# Mutating a nanobody against a tetratricopeptide repeat protein

Target, a tetratricopeptide repeat protein from Actinomycetes: MQEYERAVLFYEARDYAGAARILRPLVDAEPRKLGTRLLLARAYYHSAQLGRAEAELRAVLEQDPAEAYAHLVLGRTLERQNRPVEAIRHLRLAEAMTGGGARE

Starting nanobody, numbered sequentially rather than by an antibody scheme: QVQLVESGGGLVQPGGSLRLSCAASGFLLRYAYNSWVRQAPGEGFEWVSSINMDSDTEDGDSAKGRFTTSRDDAKNTLYLQMSNLQPEDTGVYYCATRQLDLLGPPIKSWGQGTQVTVSS

Co-folded model of the target and the binder:
Amino acid sequence: MQEYERAVLFYEARDYAGAARILRPLVDAEPRKLGTRLLLARAYYHSAQLGRAEAELRAVLEQDPAEAYAHLVLGRTLERQNRPVEAIRHLRLAEAMTGGGARE
Amino acid sequence: QVQLVESGGGLVQPGGSLRLSCAASGFLLRYAYNSWVRQAPGEGFEWVSSINMDSDTEDGDSAKGRFTTSRDDAKNTLYLQMSNLQPEDTGVYYCATRQLDLLGPPIKSWGQGTQVTVSS
């Protein structure tokens, strides 16, 4: 938990690569903690490590296919990878799961 | 509009218990890093506890063994269960959230606080 808060501080400071370096060992130690993995994916997304972001988001969705925020972030990751046909499927799932609260 | 409303404070005798609530609107607490913070009269702010999406908690020294932080995602509400309260726990208790937004800067929000008074 102390390392998790340190990663949050790095994330808030927009040191996303630094946040990811802190989060990676936490995810490796407890791979079923979806919240930690989702934050790691977001840190990868913001530091332009899009392949790594995609891998983590798919791991979240393998464990919880109904995690709307993971679909949203995955859709945005795929858009940045120039994969709009696949991206729209996830973005529409995120919208359907939240009643339109998740924005594209 | 983001809003945080604390409740559940009041007057309690030493050794007593209280459950504080923080109801959030305008965002989902589930995806935020949420904390309880308190301020005793004439003092600065003291961190009490934090909880993440996985419901992992970290407690400050004053909270260990006596206070429990939890979250109800269906009600979008953060809780602080306090036990064995002592006069030193008197103060205003705030919930503070750190929304780690996807595209924008992180957003920090605070409630208006709820008064806890521990006295005979």
């Amino acid at each position: 938990m102390q390392e998790y808060e340190r990663a949050v501080l790095f994330y808030e400071a927009r040191d996303y690569a630094g946040a990811a370096r802190i989060l990676r060992p936490l995810v490796d130690a407890e791979p079923r903690k979806l919240g930690t993995r989702l934050l790691l994916a977001r840190a990868y997304y913001h530091s332009a490590q899009l392949g790594r972001a995609e891998a983590e988001l798919r791991a979240v969705l393998e464990q919880d296919p109904a995690e709307a925020y993971a679909h949203l972030v995955l859709g945005r990751t795929l858009e940045r990878q120039n994969r709009p046909v696949e991206a729209i499927r996830h973005l529409r799932l995120a919208e359907a799961m939240t009643g339109g609260g998740a924005r594209e | 509009q983001v809003q945080l409303v604390e409740s559940g404070g009041g007057l309690v005798q030493p050794g007593g218990s209280l459950r504080l609530s923080c109801a959030a609107s305008g965002f989902l607490l589930r995806y935020a890093y949420n904390s309880w913070v308190r301020q005793a009269p004439g003092e600065g702010f003291e961190w009490v506890s934090s909880i993440n999406m996985d419901s992992d908690t970290e407690d400050g020294d004053s909270a260990k063994g006596r206070f429990t932080t939890s979250r109800d995602d269906a009600k979008n509400t953060l809780y602080l269960q306090m036990s064995n309260l002592q006069p030193e726990d008197t103060g205003v208790y705030y919930c503070a959230t750190r929304q780690l937004d996807l595209l924008g800067p992180p957003i920090k929000s605070w409630g208006q606080g709820t008064q806890v008074t521990v006295s005979s």

All structures and outcomes here are computed predictions, and none has been confirmed by experiment.

## Step 1: P106→R

Binder P106, in CDR3, rests against target E12. Which way does predicted binding move with P106→R?

Prediction: Downward. Arginine hydrogen-bonds to target Y16 and the backbone of Y11 and E12, but brings its positive charge near target R14. Binder R98 also loses its salt bridge to target E5. Repulsion and the loss of proline's stiffness may outweigh the new bonds.

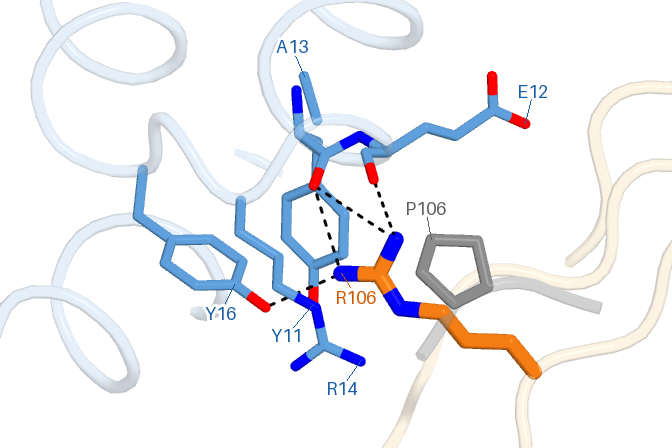
P106→R with target Y11, E12, R14 and Y16, showing the old side chain in gray, the new in orange and target residues in blue. These views use one predicted model apiece and draw its polar contacts as dashes; only those that persist from model to model count as bonds in the text.

## Step 2: L103→A

Binder L103, in CDR3, lies against target Y45. Would the L103→A variant be expected to bind less well than the current lead?

Prediction: Yes, less well. Alanine touches target E104 instead, while binder R98 loses target E5 and binder L100 loses target L39. A methyl group is probably too small to brace the loop here.

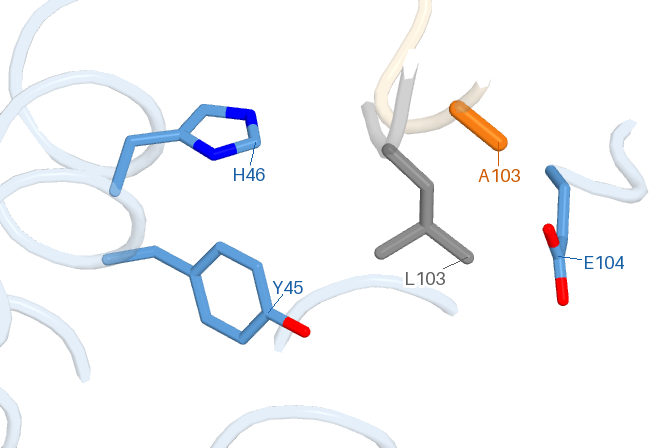
L103→A with target Y45, H46 and E104.

## Step 3: D54→S

Binder D54, in CDR2, contacts target K33 and G35 and hydrogen-bonds to T36 and the backbone of L34, G35 and T36. Could D54→S give a tighter modelled hold?

Prediction: No, a far looser one, with no reliable placement of the binder. Target L34 begins a helix, where exposed backbone NH groups suit a carboxylate. Serine's short, neutral side chain probably cannot cap them as well.

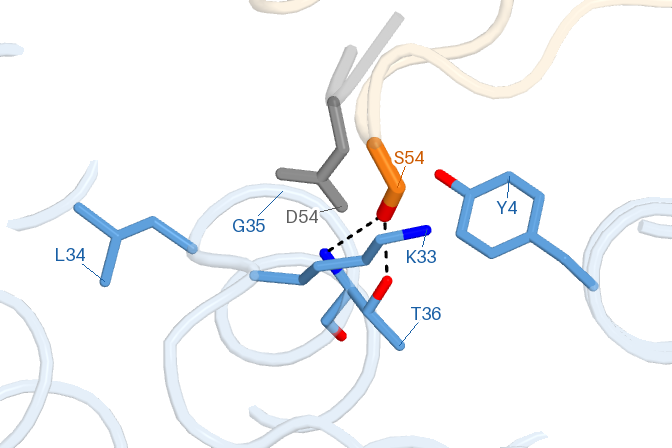
D54→S with target K33, L34, G35 and T36.

## Step 4: R98→Y

Binder R98, in CDR3, forms salt bridges with target E5 and E12. Is R98→Y expected to enhance or reduce affinity?

Prediction: Reduce it greatly, leaving no trustworthy arrangement of the complex. Tyrosine gives up the charge and introduces a broad, rigid ring. That ring may fit poorly here, though there are no contacts to confirm this.

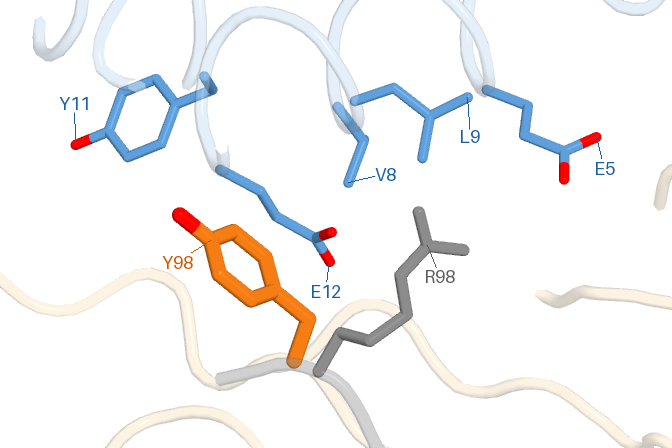
R98→Y with target E5, V8 and E12.

## Step 5: D54→A

Binder D54 hydrogen-bonds to the start of the target helix at L34 to T36. Where does computed binding go with D54→A?

Prediction: Sharply downward, and the binder's position becomes uncertain. Alanine's side chain cannot accept hydrogen bonds, so this result also fits a capping role for aspartate.

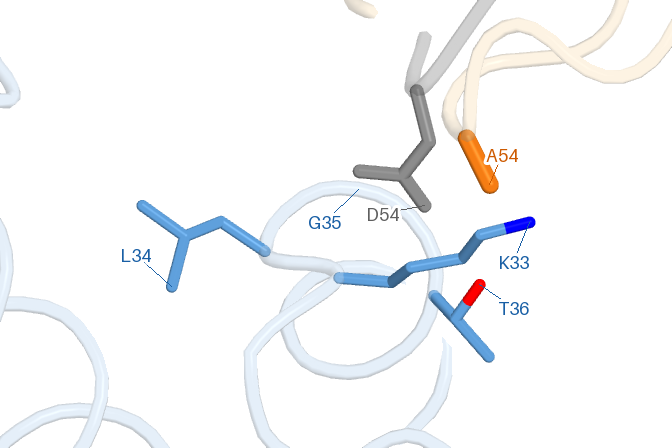
D54→A with target K33, L34, G35 and T36.

## Step 6: N52→T and T57→L

In CDR2, binder N52 contacts target M1 and Y4, and binder T57 grazes M1. Would a variant with N52→T and T57→L be predicted to bind less well?

Prediction: Yes, less well. T52 keeps only target Y4, L57 still just brushes M1, and binder Y33 loses M1. The added hydrophobic bulk seems to find little to cover, but neither mutation can be blamed individually.

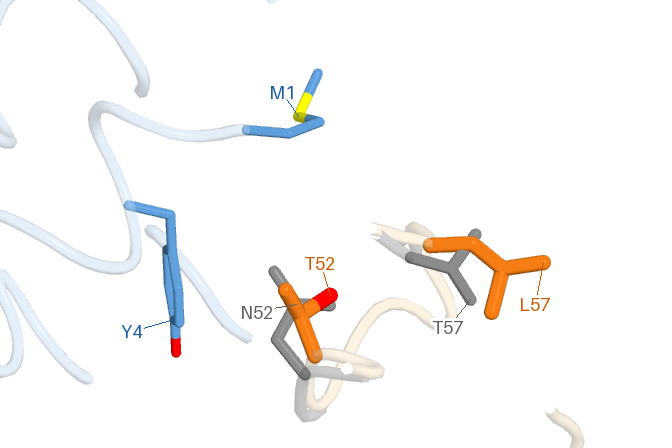
N52→T and T57→L with target M1 and Y4.

## Step 7: E58→Y and L100→F

Binder E58, in CDR2, contacts target M1 and Q2 and bonds to Q2's backbone, but sits near the like-charged E5. Binder L100, in CDR3, touches target V8, Y11, E12 and L39, and its backbone bonds to R42. Could E58→Y with L100→F tighten the modelled hold?

Prediction: Yes, a tighter hold, and both mutations enter the current lead. The binder shifts, Y58 settles against target Y4, and F100 has no consistent partner. Binder Y33 gains a hydrogen bond to target E5, and binder M53 trades target L38 for L39. Removing a negative charge near E5 plausibly helps, although this step cannot separate the mutations.

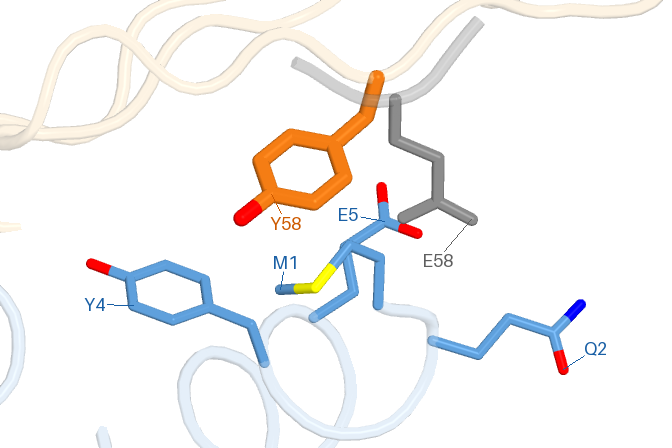
E58→Y with target M1, Q2, Y4 and E5.

## Step 8: Y33→F

Binder Y33, in CDR1, lies against target Y4, E5 and V8 and hydrogen-bonds to E5. Should Y33→F be affinity-enhancing or affinity-reducing in the prediction?

Prediction: Reducing. Phenylalanine keeps only target Y4, and binder Y31, M53 and Q99 lose target L38, L39 and Y11, respectively. The missing hydroxyl probably helps position the ring.

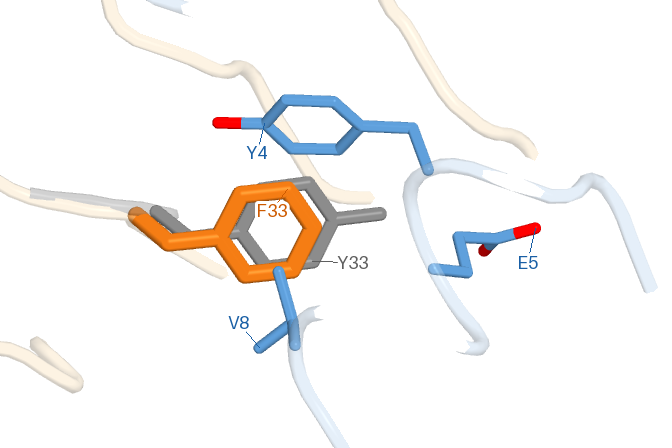
Y33→F with target Y4, E5 and V8.

## Step 9: Y33→E and P106→L

Binder Y33 spans target Y4, E5 and V8, while binder P106 touches target Y11 and E12. Which direction does predicted binding take with Y33→E and P106→L?

Prediction: Steeply downward. E33 contacts only target Y4, with a hydrogen bond, and L106 only E12. Binder F100 gains contacts, but binder R30 loses its salt bridge to target E67. An acid near target E5 and a looser CDR3 could each contribute.

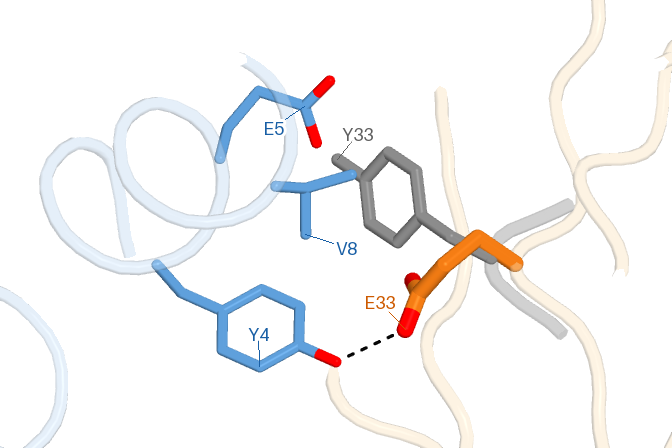
Y33→E with target Y4, E5 and V8.

## Step 10: D101→P

Binder D101, in CDR3, hydrogen-bonds through its backbone to target R42. Would the D101→P variant be expected to bind less well than the current lead?

Prediction: No, it would bind better, and it becomes the current lead. Proline only skims target Y69 and E104, but the binder shifts and its F100 now meets target V8 and Y11. The benefit probably comes from shaping the loop.

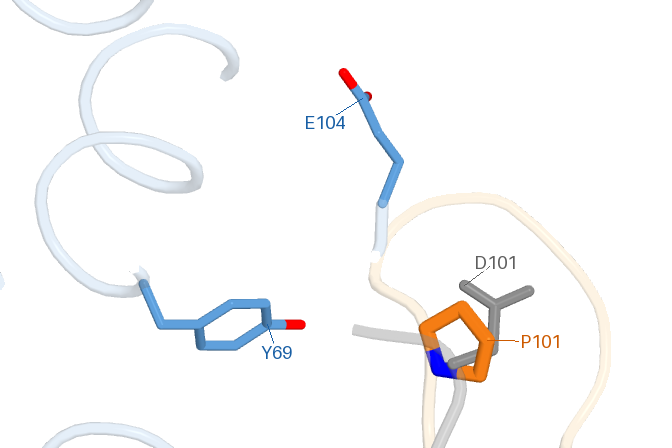
D101→P with target Y69 and E104.

## Step 11: F100→L

Binder F100 touches target V8, Y11 and E12, and its backbone bonds to R42. Could F100→L give a firmer predicted grip?

Prediction: No, the grip stays similar, so F100 remains. Leucine loses target V8 but keeps the other contacts. Either hydrophobic side chain appears adequate, hinting that E58→Y matters more in step 7, although the surrounding design has since changed.

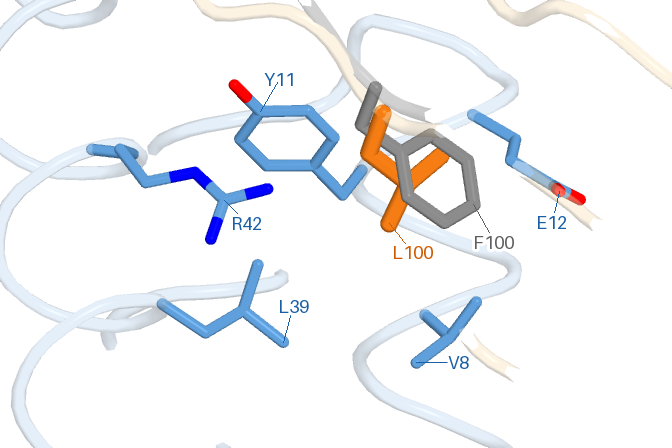
F100→L with target V8, Y11, E12 and R42.

## Step 12: L102→V

Binder L102, in CDR3, nestles among target Y45, H46, V73, R76 and E104, with backbone bonds to H46, Y69 and E104. Is L102→V expected to raise or lower affinity?

Prediction: Lower it. Valine keeps target Y45, V73 and R76 and adds packing with Y69 and L72, but the backbone bonds to Y69 and E104 disappear. Its shorter, beta-branched shape may seat the loop less well.

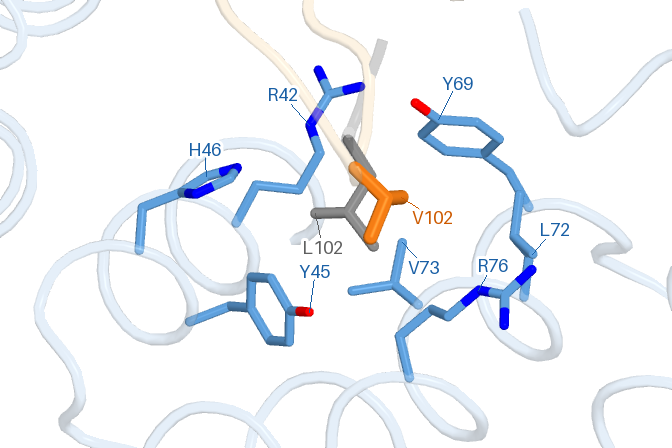
L102→V with target Y45, H46, Y69, L72, V73 and R76.

## Step 13: R98→L

Binder R98 now lies against target E12 and forms a salt bridge with it. Which way does computed binding move with R98→L?

Prediction: Upward, so L98 joins the current lead. Leucine still touches target E12. Binder Y33 regains target V8, and binder M53 and F100 reach target L39 while giving up other contacts. Charge appears dispensable here, so tyrosine's result in step 4, on an earlier design, may reflect its shape.

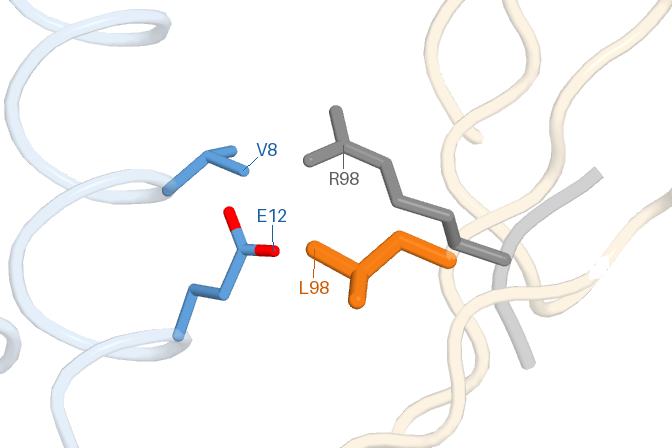
R98→L with target V8 and E12.

## Step 14: Y58→E and P101→D

Binder Y58 covers target Q2, Y4 and E5, and the backbone of binder P101 bonds to target H46. Would restoring the starting residues, Y58→E and P101→D, be predicted to weaken binding?

Prediction: Yes, greatly. E58 returns to target M1 and Q2, again near the negative E5, while D101 makes only glancing contact. Renewed repulsion and a more flexible loop fit steps 7 and 10, but their shares are unknown.

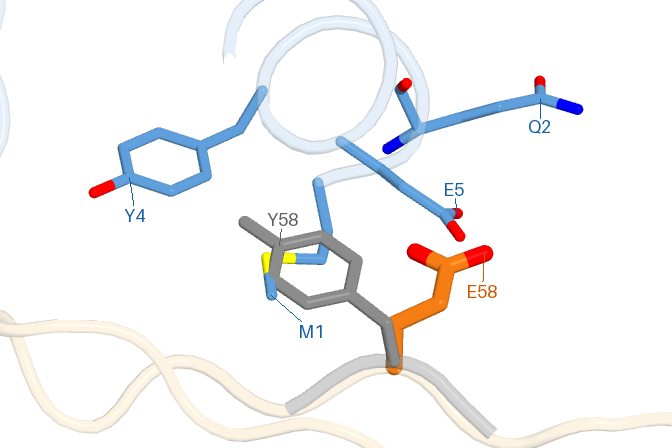
Y58→E with target M1, Q2, Y4 and E5.

## Step 15: L102→F

Binder L102 sits against target Y45, V73 and R76. Could L102→F tighten the modelled hold?

Prediction: No, it loosens it. Phenylalanine keeps those neighbors and adds target E104 and a backbone bond to H46, but binder P101 loses its own bond to H46. Together with valine's result, this suggests a pocket best matched to leucine.

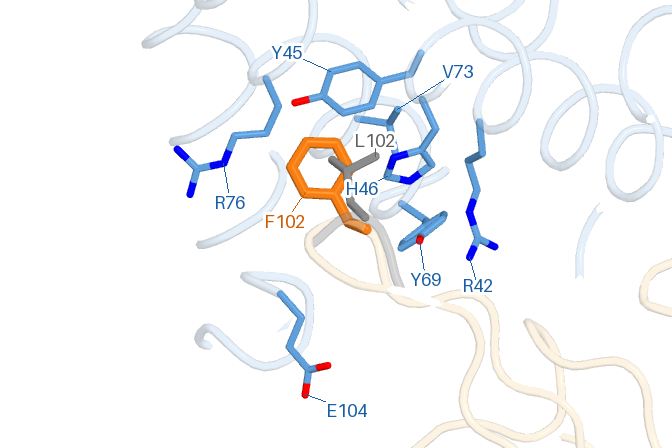
L102→F with target Y45, H46, V73, R76 and E104.

## Step 16: P106→I

Binder P106 rests on target Y11 and E12. Is P106→I expected to be affinity-enhancing or affinity-reducing?

Prediction: Strongly reducing. Isoleucine keeps both contacts, yet binder P105 loses target R14, binder P101 loses H46, and binder Y33 loses V8. Every replacement tried for P106 accompanies a predicted decline, suggesting that its ring holds CDR3 in shape.

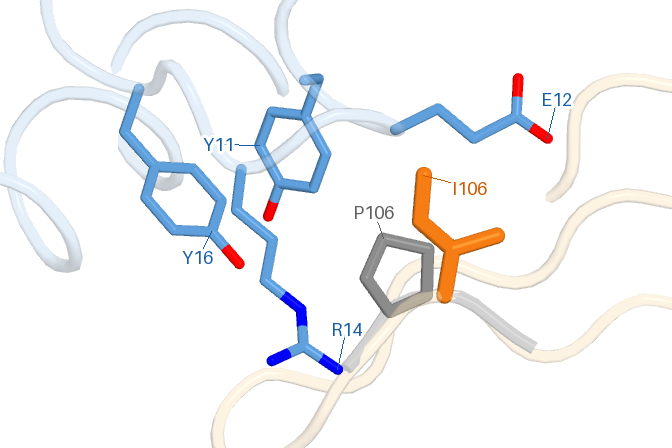
P106→I with target Y11, E12, R14 and Y16.

## Step 17: D54→M

Binder D54 still hydrogen-bonds to target L34, G35 and T36. Where does predicted binding go with D54→M?

Prediction: Far downward, with no dependable binding orientation. Methionine is long and largely nonpolar and, like serine and alanine, lacks the carboxylate that apparently anchors CDR2.

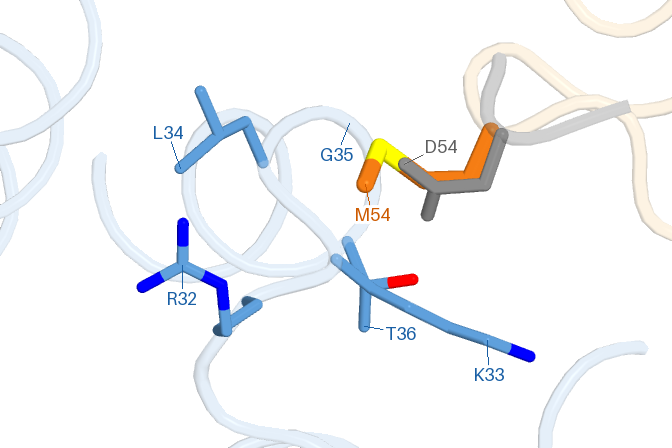
D54→M, overlaid on the earlier design's pose, with target K33, L34, G35 and T36.

## Step 18: N52→V and F100→Y

Binder N52 touches target Y4. Binder F100 contacts target Y11, L39 and R42, with backbone bonds to R42 and Y69. Would a variant with N52→V and F100→Y be expected to bind less well?

Prediction: Yes, much less well. Both new residues keep those contacts, but binder M53 loses target L39, and binder D54 loses its packing on G35 and a hydrogen bond to T36. A beta-branched residue at 52, also present in step 6, may disturb CDR2, though the added hydroxyl at 100 could equally be responsible.

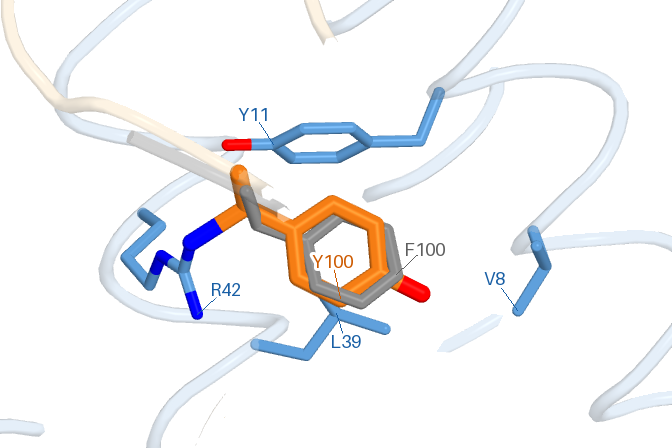
F100→Y with target V8, Y11, L39 and R42.

## What this target wants from a binder

The best design carries E58→Y, R98→L, L100→F and D101→P. Its interface is modelled with confidence, and its predicted binding is far better than the starting nanobody's.

Final sequence: QVQLVESGGGLVQPGGSLRLSCAASGFLLRYAYNSWVRQAPGEGFEWVSSINMDSDTYDGDSAKGRFTTSRDDAKNTLYLQMSNLQPEDTGVYYCATLQFPLLGPPIKSWGQGTQVTVSS

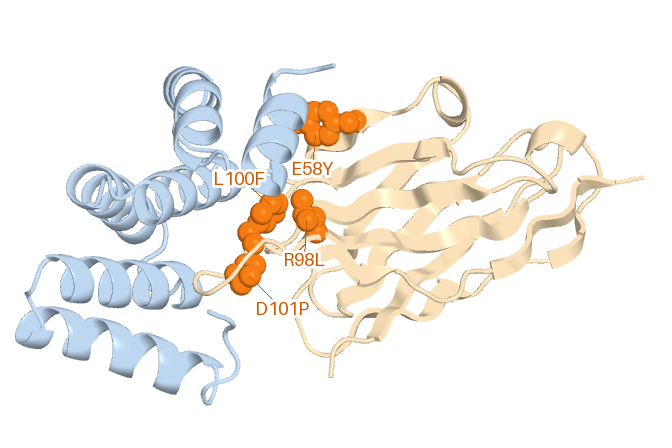
The final complex, with the target in pale blue, the binder in pale orange and the mutated side chains as orange spheres.

The predictions favor aspartate at binder position 54, capping the target helix at L34 to T36. Around target Y4 and E5, they favor tyrosine at binder 33 and probably 58, with asparagine retained at 52. Binder R30 and D56 form salt bridges with target E67 and K33, though neither is tested by mutation.

In CDR3, the predictions favor leucine at 98 beside target E12, leucine or phenylalanine at 100 against target Y11, and leucine at 102 among target Y45, V73 and R76. They prefer leucine to alanine at 103 and favor prolines at 101 and 106, probably to shape the loop.

They argue against replacing binder D54 or P106, putting tyrosine at 98, or resizing 102. With less certainty, they also disfavor acids near target E5 and positive charge near target R14.